# Designing a minibinder for a SnoaL-like protein

The target is a bacterial protein containing a SnoaL-like domain, and the binder is an 85-residue minibinder.

Target sequence: MAAFDPTQYTALIRRYFDACNEADYDKLVSCFTPDAVHYFPAGLPDIPWRGASTIARKWQWCVAELGSRWTIEKILVSHDSHEAVIEWTHWKTKLGTALRGDEWYVFDQDSCRIKEIRAYYAAPADKTVAINEIVEFDYAGRGYHLEPQA

Starting binder sequence: SDDDDDDLEWFSDIDENNILLTVEVKSGNEYKVIIETDPSLGTKNVYIYYKGSPKPLVKFSFPMSSSTNDIYDKIRKVIRELDKQ

Modelled complex:
Amino acid sequence: MAAFDPTQYTALIRRYFDACNEADYDKLVSCFTPDAVHYFPAGLPDIPWRGASTIARKWQWCVAELGSRWTIEKILVSHDSHEAVIEWTHWKTKLGTALRGDEWYVFDQDSCRIKEIRAYYAAPADKTVAINEIVEFDYAGRGYHLEPQA
Amino acid sequence: SDDDDDDLEWFSDIDENNILLTVEVKSGNEYKVIIETDPSLGTKNVYIYYKGSPKPLVKFSFPMSSSTNDIYDKIRKVIRELDKQ
């Protein structure tokens, strides 16, 4: 039985976040199957995002309009099922706000590309704080990012 | 009808009580939309701007209880009408 690369999906997720932070359209598209879908919680008129090109354009807009930056906080991979779950932070630097969340990944085994993302957000926004995150969790002590990376 | 959705591309984010939208029309025009929730008035207030303009082209309101789909449906219709200029 041929050995698999246990780091392939972790590397793909990190490449994807690099592409988001760079707002690099071609790099973003290359991370996804052409028909990939990114699912979101309800409330916005343009979700889910269907197709690699749509996903790429949407993230480019976030960088341009919101000053978006993203950090990965944790990655867990299931190679047997070709899935992952991560924790992330979306830093909206032009707004001075941030949102913590997590998301699930489904990979296409043959192409080693993302075919599905399902995103979930931290609890409802608290207007008195700049970072929307879970309550009484020691982010600093757990090694989470406290600001976007330069 | 809303079945003809090829003429608009939407970009969106939620920030506190506001929803921020950019709507690109097939014509090449771009509109910015702010949906502001105002608990003191009990309304959601919609402001539609042409890109780069400091003043809204259109203002209108909904009761806070209004469905999100109804609000987006009206925004879609208004932008289509504005873009026929």

The site on the target includes a loop running from Gly43 through Leu44 and Pro45 to Asp46, and a helical surface bearing Arg57, Lys58, Trp61, Glu65 and Leu66. Lys92 on a strand and Leu95 and Lys127 in loops add to this mix of charged and hydrophobic groups.

Every structure and every effect on binding described here comes from a computer model, with nothing measured. Each mutant is made from the best design so far, called the reference, and compared with it. The starting binder is the first reference.

## 1. Ser67 to Lys

Problem: Suppose someone changes binder Ser67 to Lys. Is that an upgrade for binding?

Solution: No, the prediction is more of a wash. Neither serine nor lysine makes a lasting contact with the target from this loop, so the new charge apparently finds no partner. The reference keeps serine.

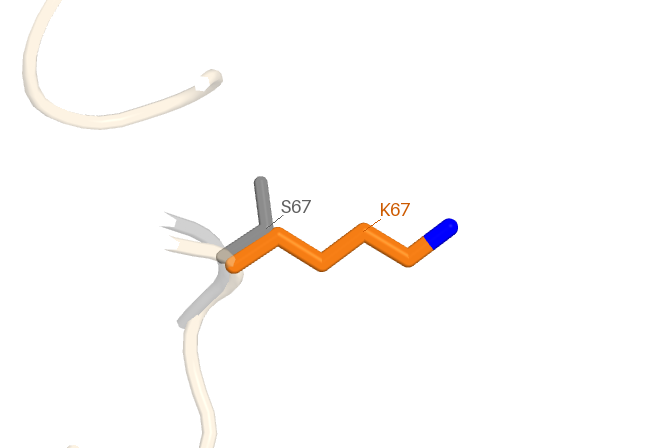
Binder Ser67 to Lys, with the old side chain gray and the new one orange; target residues, blue in close-ups, are too distant to appear here. Throughout, dashed lines are the polar contacts of just the one model drawn; a bond that most other predictions lack is treated as absent in the text.

## 2. Ser12 to Trp

Problem: Does changing binder Ser12 to Trp improve, impair or maintain binding?

Solution: It is predicted to maintain binding, so serine stays. On the first strand, Ser12 rests against target Leu44 and hydrogen-bonds to Asp46. Tryptophan gives up that bond but spreads over target Phe40, Leu44, Pro45, Ile47 and Trp49, while binder Thr68 reaches target Gly43. Elsewhere, binder Asp13 loses its packing and Thr22 its hydrogen bond with target Trp61, and binder Asp15 leaves target Leu95. The gains and losses plausibly cancel.

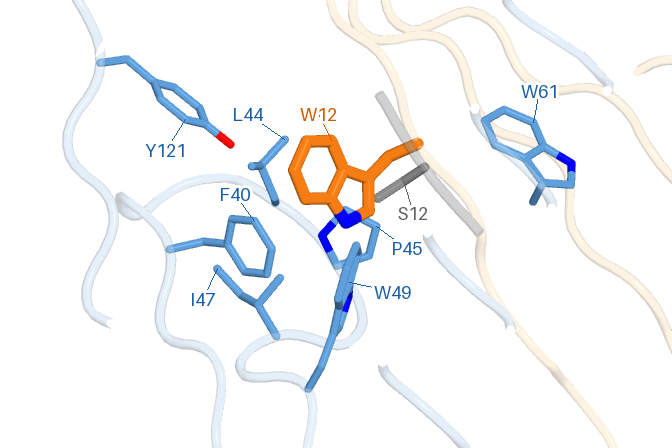
Binder Ser12 to Trp, with target residues including Phe40, Leu44, Pro45, Ile47 and Trp49.

## 3. Phe11 to Leu

Problem: How does Phe11 to Leu alter the way the binder recognises the target?

Solution: Predicted recognition worsens sharply, and the edit is dropped. Phe11, on the first strand, lies against target Arg57, Lys58 and Trp61; with leucine, the model cannot place the binder reliably. An aromatic face suits both positive side chains and other rings, and the smaller, branched leucine probably cannot stand in for it.

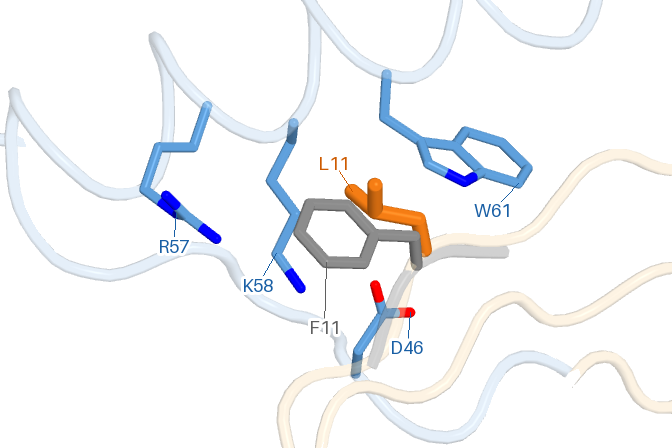
Binder Phe11 to Leu, overlaid on the reference pose, with target Asp46, Arg57, Lys58 and Trp61.

## 4. Phe11 to Tyr

Problem: Is the Phe11 to Tyr mutant worse at binding than the reference?

Solution: No, they are predicted to be comparable, and phenylalanine stays. Tyrosine keeps the packing against target Lys58 and Trp61, though not Arg57, and binder Glu9 gains a salt bridge to target Lys58. Preserving the six-membered aromatic ring seems to be enough.

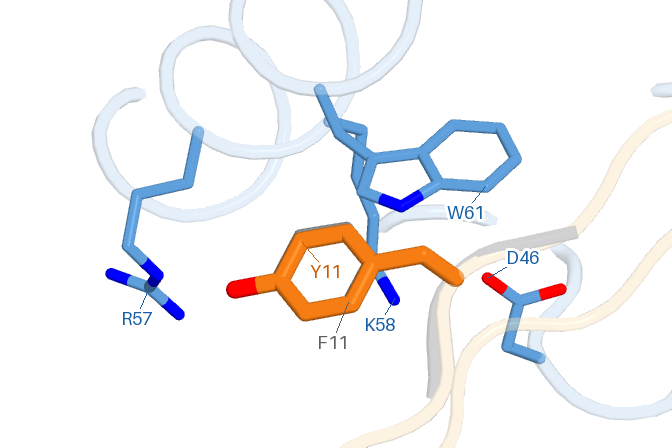
Binder Phe11 to Tyr, with target Asp46, Arg57, Lys58 and Trp61.

## 5. Trp10 to Arg

Problem: Say we introduce Trp10 to Arg in the binder. What happens to binding?

Solution: Predicted binding falls steeply, so tryptophan stays. This first-strand residue covers target Pro45 and Asp46 and makes a backbone hydrogen bond to target Lys58. The mutant has no dependable docked structure. Arginine could in principle pair with Asp46, but its flexible chain is probably a poor replacement for a broad ring against proline.

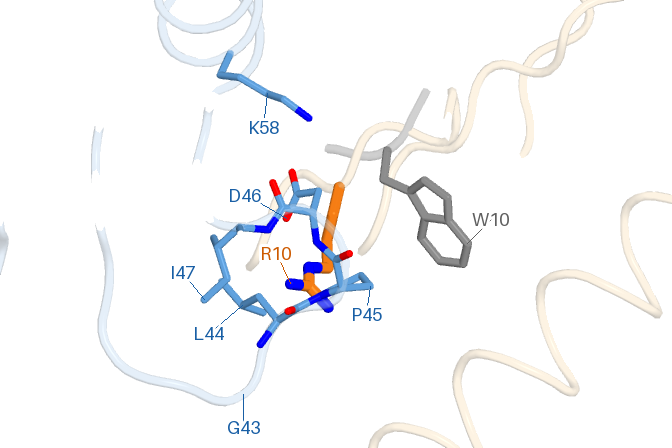
Binder Trp10 to Arg, overlaid on the reference pose, with target Gly43 through Ile47 and Lys58.

## 6. Glu9 to Asp

Problem: Would changing binder Glu9 to Asp be an upgrade for binding?

Solution: No, it is a predicted downgrade and is not kept. Glu9 reaches from the first strand to form a salt bridge with target Arg57. With aspartate, the binder's placement becomes uncertain. The charge is the same but the chain is one carbon shorter, which suggests that reach matters.

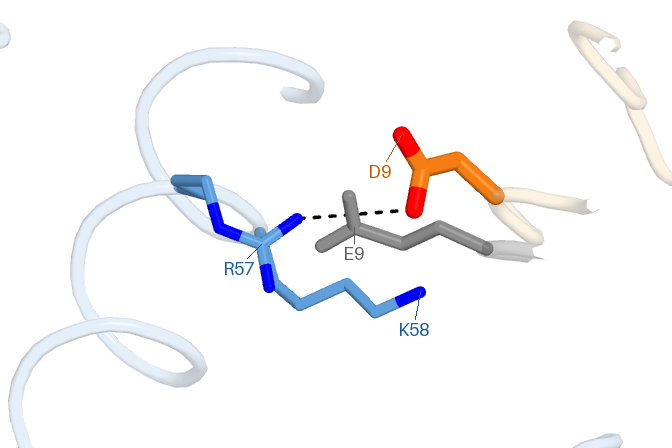
Binder Glu9 to Asp, with target Arg57 and Lys58.

## 7. Ser12 to Leu

Problem: What is your estimate for binder Ser12 to Leu: is binding improved, impaired or maintained?

Solution: It is predicted to be badly impaired, and serine stays. Serine's contacts with target Leu44 and Asp46 give way to a complex the model cannot settle. Neither bulk nor the lost hydrogen bond explains this alone, since tryptophan is tolerated. Perhaps a flat ring finds compensating contacts that branched leucine cannot.

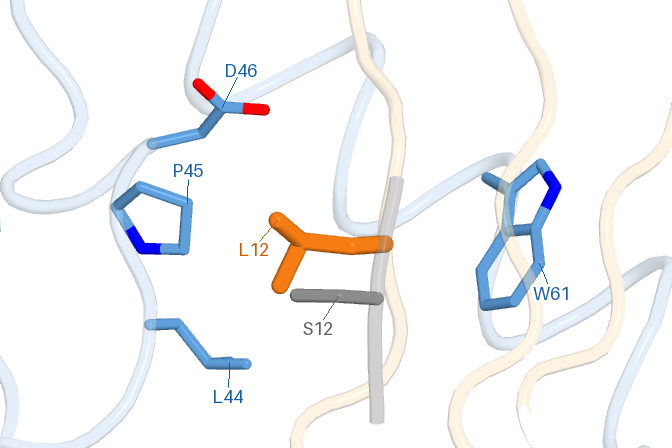
Binder Ser12 to Leu, with target Leu44, Pro45, Asp46 and Trp61.

## 8. Tyr47 to Trp

Problem: What does binder Tyr47 to Trp do to recognition of the target?

Solution: Modelled recognition is essentially unchanged, and the reference stands. Neither ring keeps in touch with the target from this fourth-strand position, so the extra aromatic surface presumably goes unused.

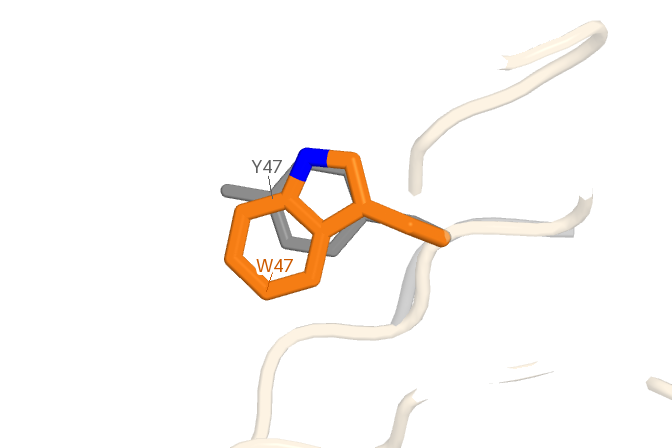
Binder Tyr47 to Trp, with no target residue near enough to draw.

## 9. Phe11 to Trp

Problem: Does the Phe11 to Trp mutant bind worse than the reference?

Solution: Yes, far worse by prediction, so it is discarded. Where phenylalanine sits against target Arg57, Lys58 and Trp61, tryptophan yields no trustworthy arrangement. Taken with leucine and tyrosine, this suggests that the position needs an aromatic group but cannot accommodate a double ring.

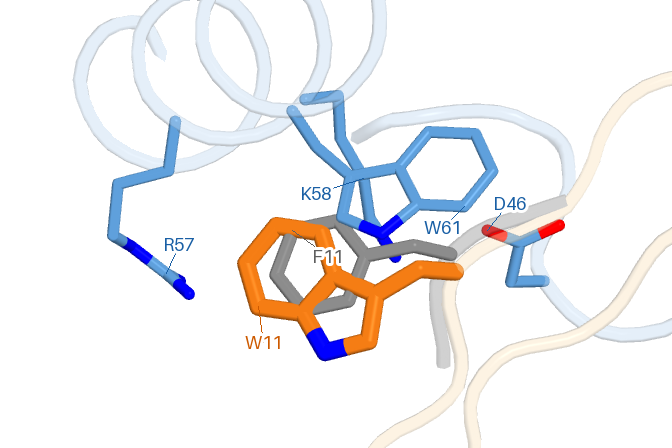
Binder Phe11 to Trp, with target Asp46, Arg57, Lys58 and Trp61.

## 10. Tyr72 to Asn

Problem: If we change binder Tyr72 to Asn, what happens to binding?

Solution: Computed binding drops greatly, and tyrosine stays. From the second helix, Tyr72 hydrogen-bonds to the backbone of target Gly43 and leans on Leu44 and Pro45. The mutant cannot be docked with confidence. Asparagine can form hydrogen bonds too, but probably lacks the length and hydrophobic surface needed here.

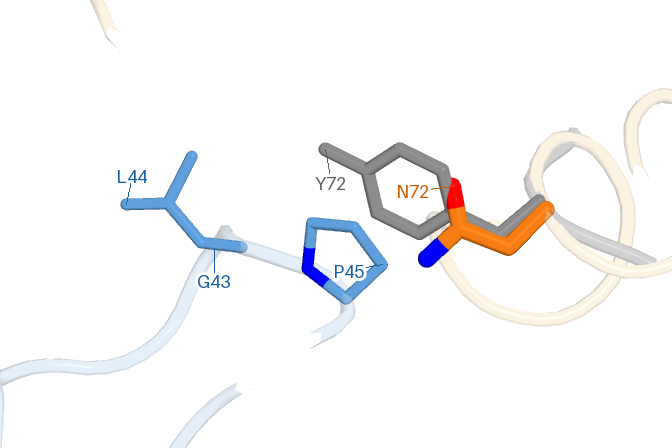
Binder Tyr72 to Asn, overlaid on the reference pose, with target Gly43, Leu44 and Pro45.

## 11. Leu20 to Lys

Problem: Suppose the edit is binder Leu20 to Lys. Is binding upgraded?

Solution: No, the model predicts a large downgrade, and leucine stays. Leu20, on the second strand, only grazes target Trp61, Leu66 and Leu95, yet lysine leaves the whole pose in doubt. A charge may be costly among these hydrophobic neighbours, or it may disturb the binder's own fold.

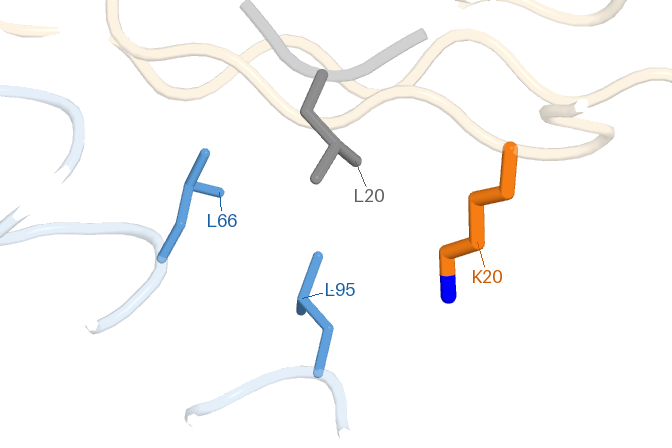
Binder Leu20 to Lys, overlaid on the reference pose, with target Leu66 and Leu95.

## 12. Leu21 to Phe

Problem: Should binder Leu21 to Phe improve, impair or maintain binding?

Solution: It is expected to impair binding severely and is left behind. Leu21, on the second strand, nestles against target Pro45, as do binder Trp10 and Tyr72. Phenylalanine gives no convincing complex, possibly because its larger, rigid ring crowds this cluster.

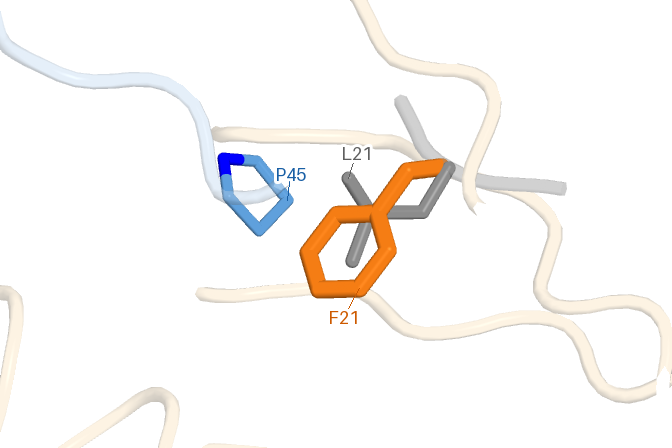
Binder Leu21 to Phe, with target Pro45.

## 13. Glu16 to Gly

Problem: How does Glu16 to Gly affect the binder's recognition of the target?

Solution: Predicted recognition improves greatly, and this mutant becomes the reference. The loop residue only brushes target Lys127 before and after, and binder Asp13 stops packing against target Lys92 while keeping their salt bridge. These contacts do not explain the gain. Glycine allows backbone angles that other residues disfavor, so it may relax the loop between the first two strands.

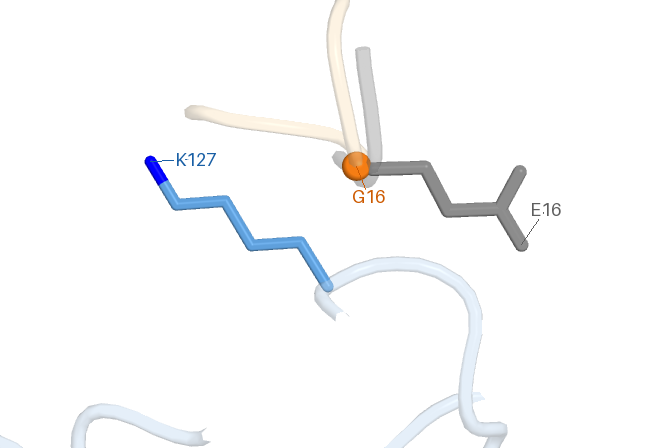
Binder Glu16 to Gly, with target Lys127.

## 14. Asp13 to Ala

Problem: Is the Asp13 to Ala mutant worse at binding than the new reference?

Solution: No, it is predicted to be better and becomes the reference, carrying Gly16 along. On the first strand, Asp13 touches target Trp61 and Leu66 and pairs with Lys92. Alanine gives up the salt bridge but keeps both hydrophobic contacts, and binder Ile19 and Tyr72 gain packing against target Leu44. A methyl group may suit these surroundings better than a charge that must shed water.

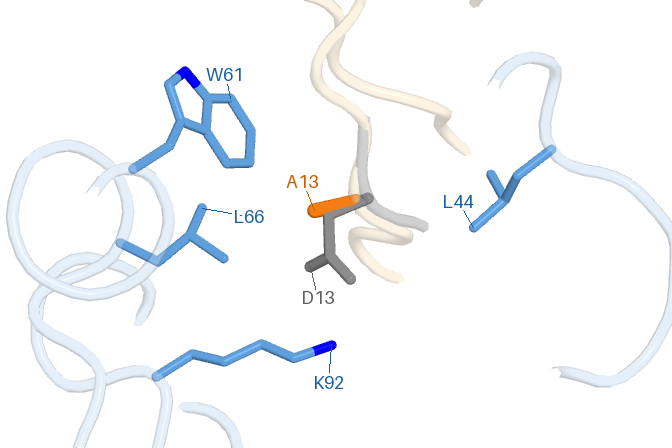
Binder Asp13 to Ala, with target Leu44, Trp61, Leu66 and Lys92.

## 15. Ser66 to Thr

Problem: Say we introduce Ser66 to Thr in the binder. What becomes of binding?

Solution: Predicted binding stays put, as does the reference. This loop position has no consistent target contact with either residue, so the added methyl group likely has nothing to engage.

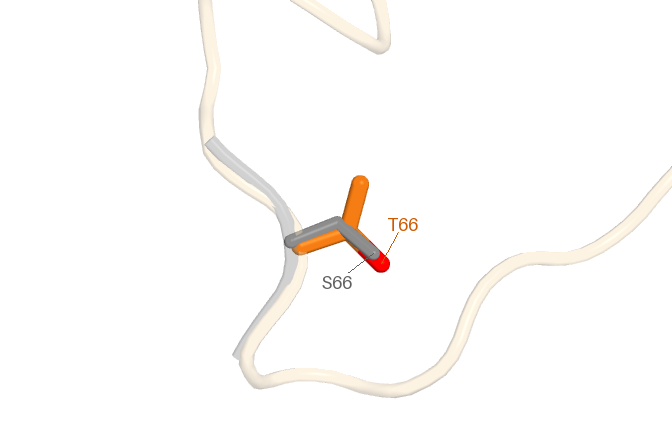
Binder Ser66 to Thr, with no target residue close enough to show.

## 16. Thr68 to Leu

Problem: Imagine changing binder Thr68 to Leu. Would that upgrade binding?

Solution: No, the model calls it a wash, and threonine stays. Thr68, on the second helix, holds no regular contact with the target. Leucine reaches target Gly43, but binder Ile19 loses its contact with target Leu44, and the two changes may offset each other.

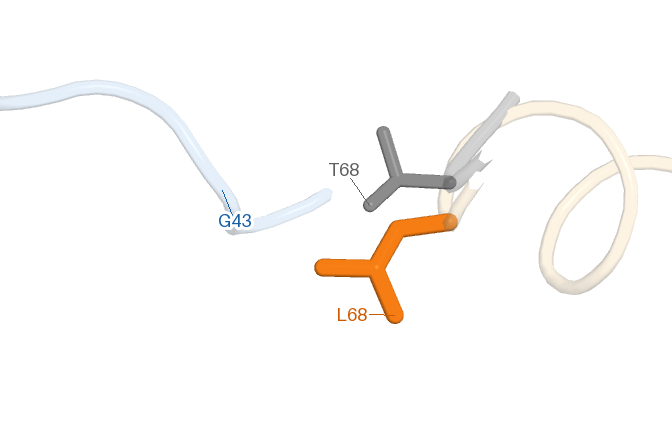
Binder Thr68 to Leu, with target Gly43.

## 17. Leu21 to Tyr

Problem: Do you expect binder Leu21 to Tyr to improve, impair or maintain binding?

Solution: Predicted binding is heavily impaired, so leucine stays. Leucine fits against target Pro45, whereas tyrosine, like phenylalanine, leaves the binder without a reliable pose. Two similar results suggest that the ring itself is the difficulty, with or without a hydroxyl.

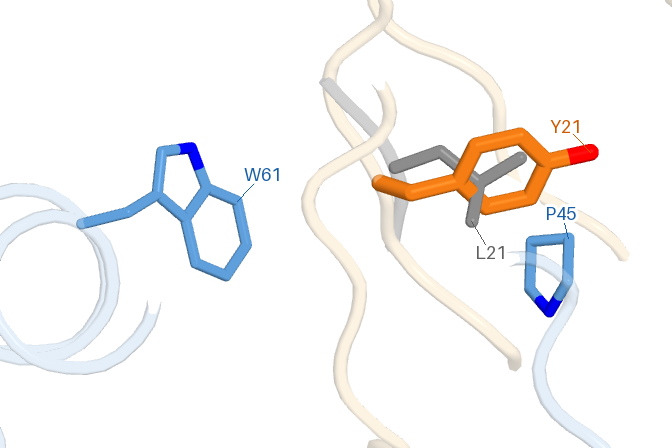
Binder Leu21 to Tyr, with target Pro45 and Trp61.

## 18. Phe62 to Val

Problem: How does Phe62 to Val change the way the binder recognises the target?

Solution: Computed recognition is about the same, and the edit is not adopted. Neither side chain steadily meets the target from this fifth-strand position, which probably explains why shrinking it matters so little.

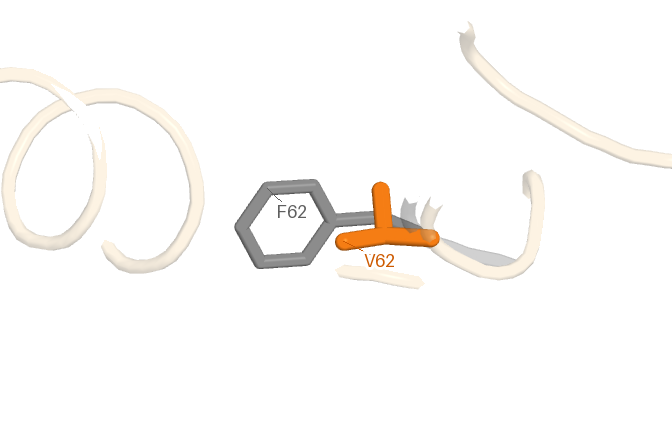
Binder Phe62 to Val, with no target residue within drawing distance.

## What this target wants from a binder

The best design carries two edits, Glu16 to Gly and Asp13 to Ala. It is predicted to bind far better than the starting binder, and its interface is modelled with confidence.

Final binder sequence: SDDDDDDLEWFSAIDGNNILLTVEVKSGNEYKVIIETDPSLGTKNVYIYYKGSPKPLVKFSFPMSSSTNDIYDKIRKVIRELDKQ

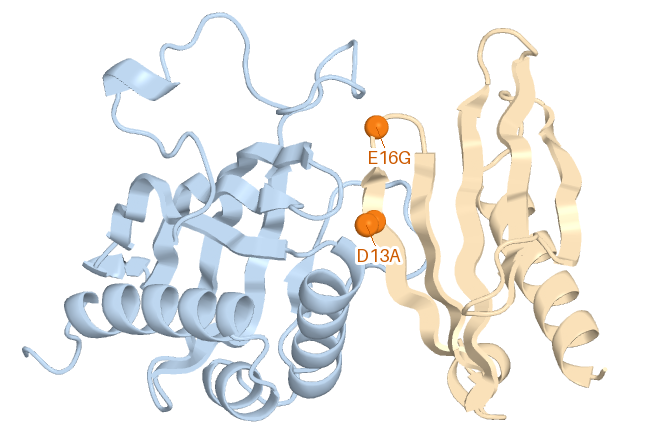
The whole final complex, with the target pale blue, the binder pale orange and the side chains that differ from the start as orange spheres.

The predictions favor a binder whose first strand carries much of the interface. Facing the target's helical surface, they prefer the reach of glutamate at binder position 9 for target Arg57, a single aromatic ring at position 11 against target Lys58 and Trp61, and small, nonpolar alanine at position 13 beside target Trp61 and Leu66. Binder Thr22 also hydrogen-bonds to target Trp61 and binder Lys32 pairs with target Glu65, though neither is tested by an edit.

Around target Pro45 and its loop, the predictions favor the broad ring of binder Trp10, the modest aliphatic bulk of Leu21 and the ring and hydroxyl of Tyr72, with either serine or tryptophan at position 12. Elsewhere in the binder, they prefer hydrophobic leucine at position 20 and glycine in the loop at position 16.

They argue against a shorter acid at binder position 9, a positive charge at 10 or 20, leucine or tryptophan at 11, leucine at 12, aromatic rings at 21 and a short polar side chain at 72. The edits at positions out of contact with the target leave predicted binding about where it is, and so do new contacts that come at the expense of existing ones.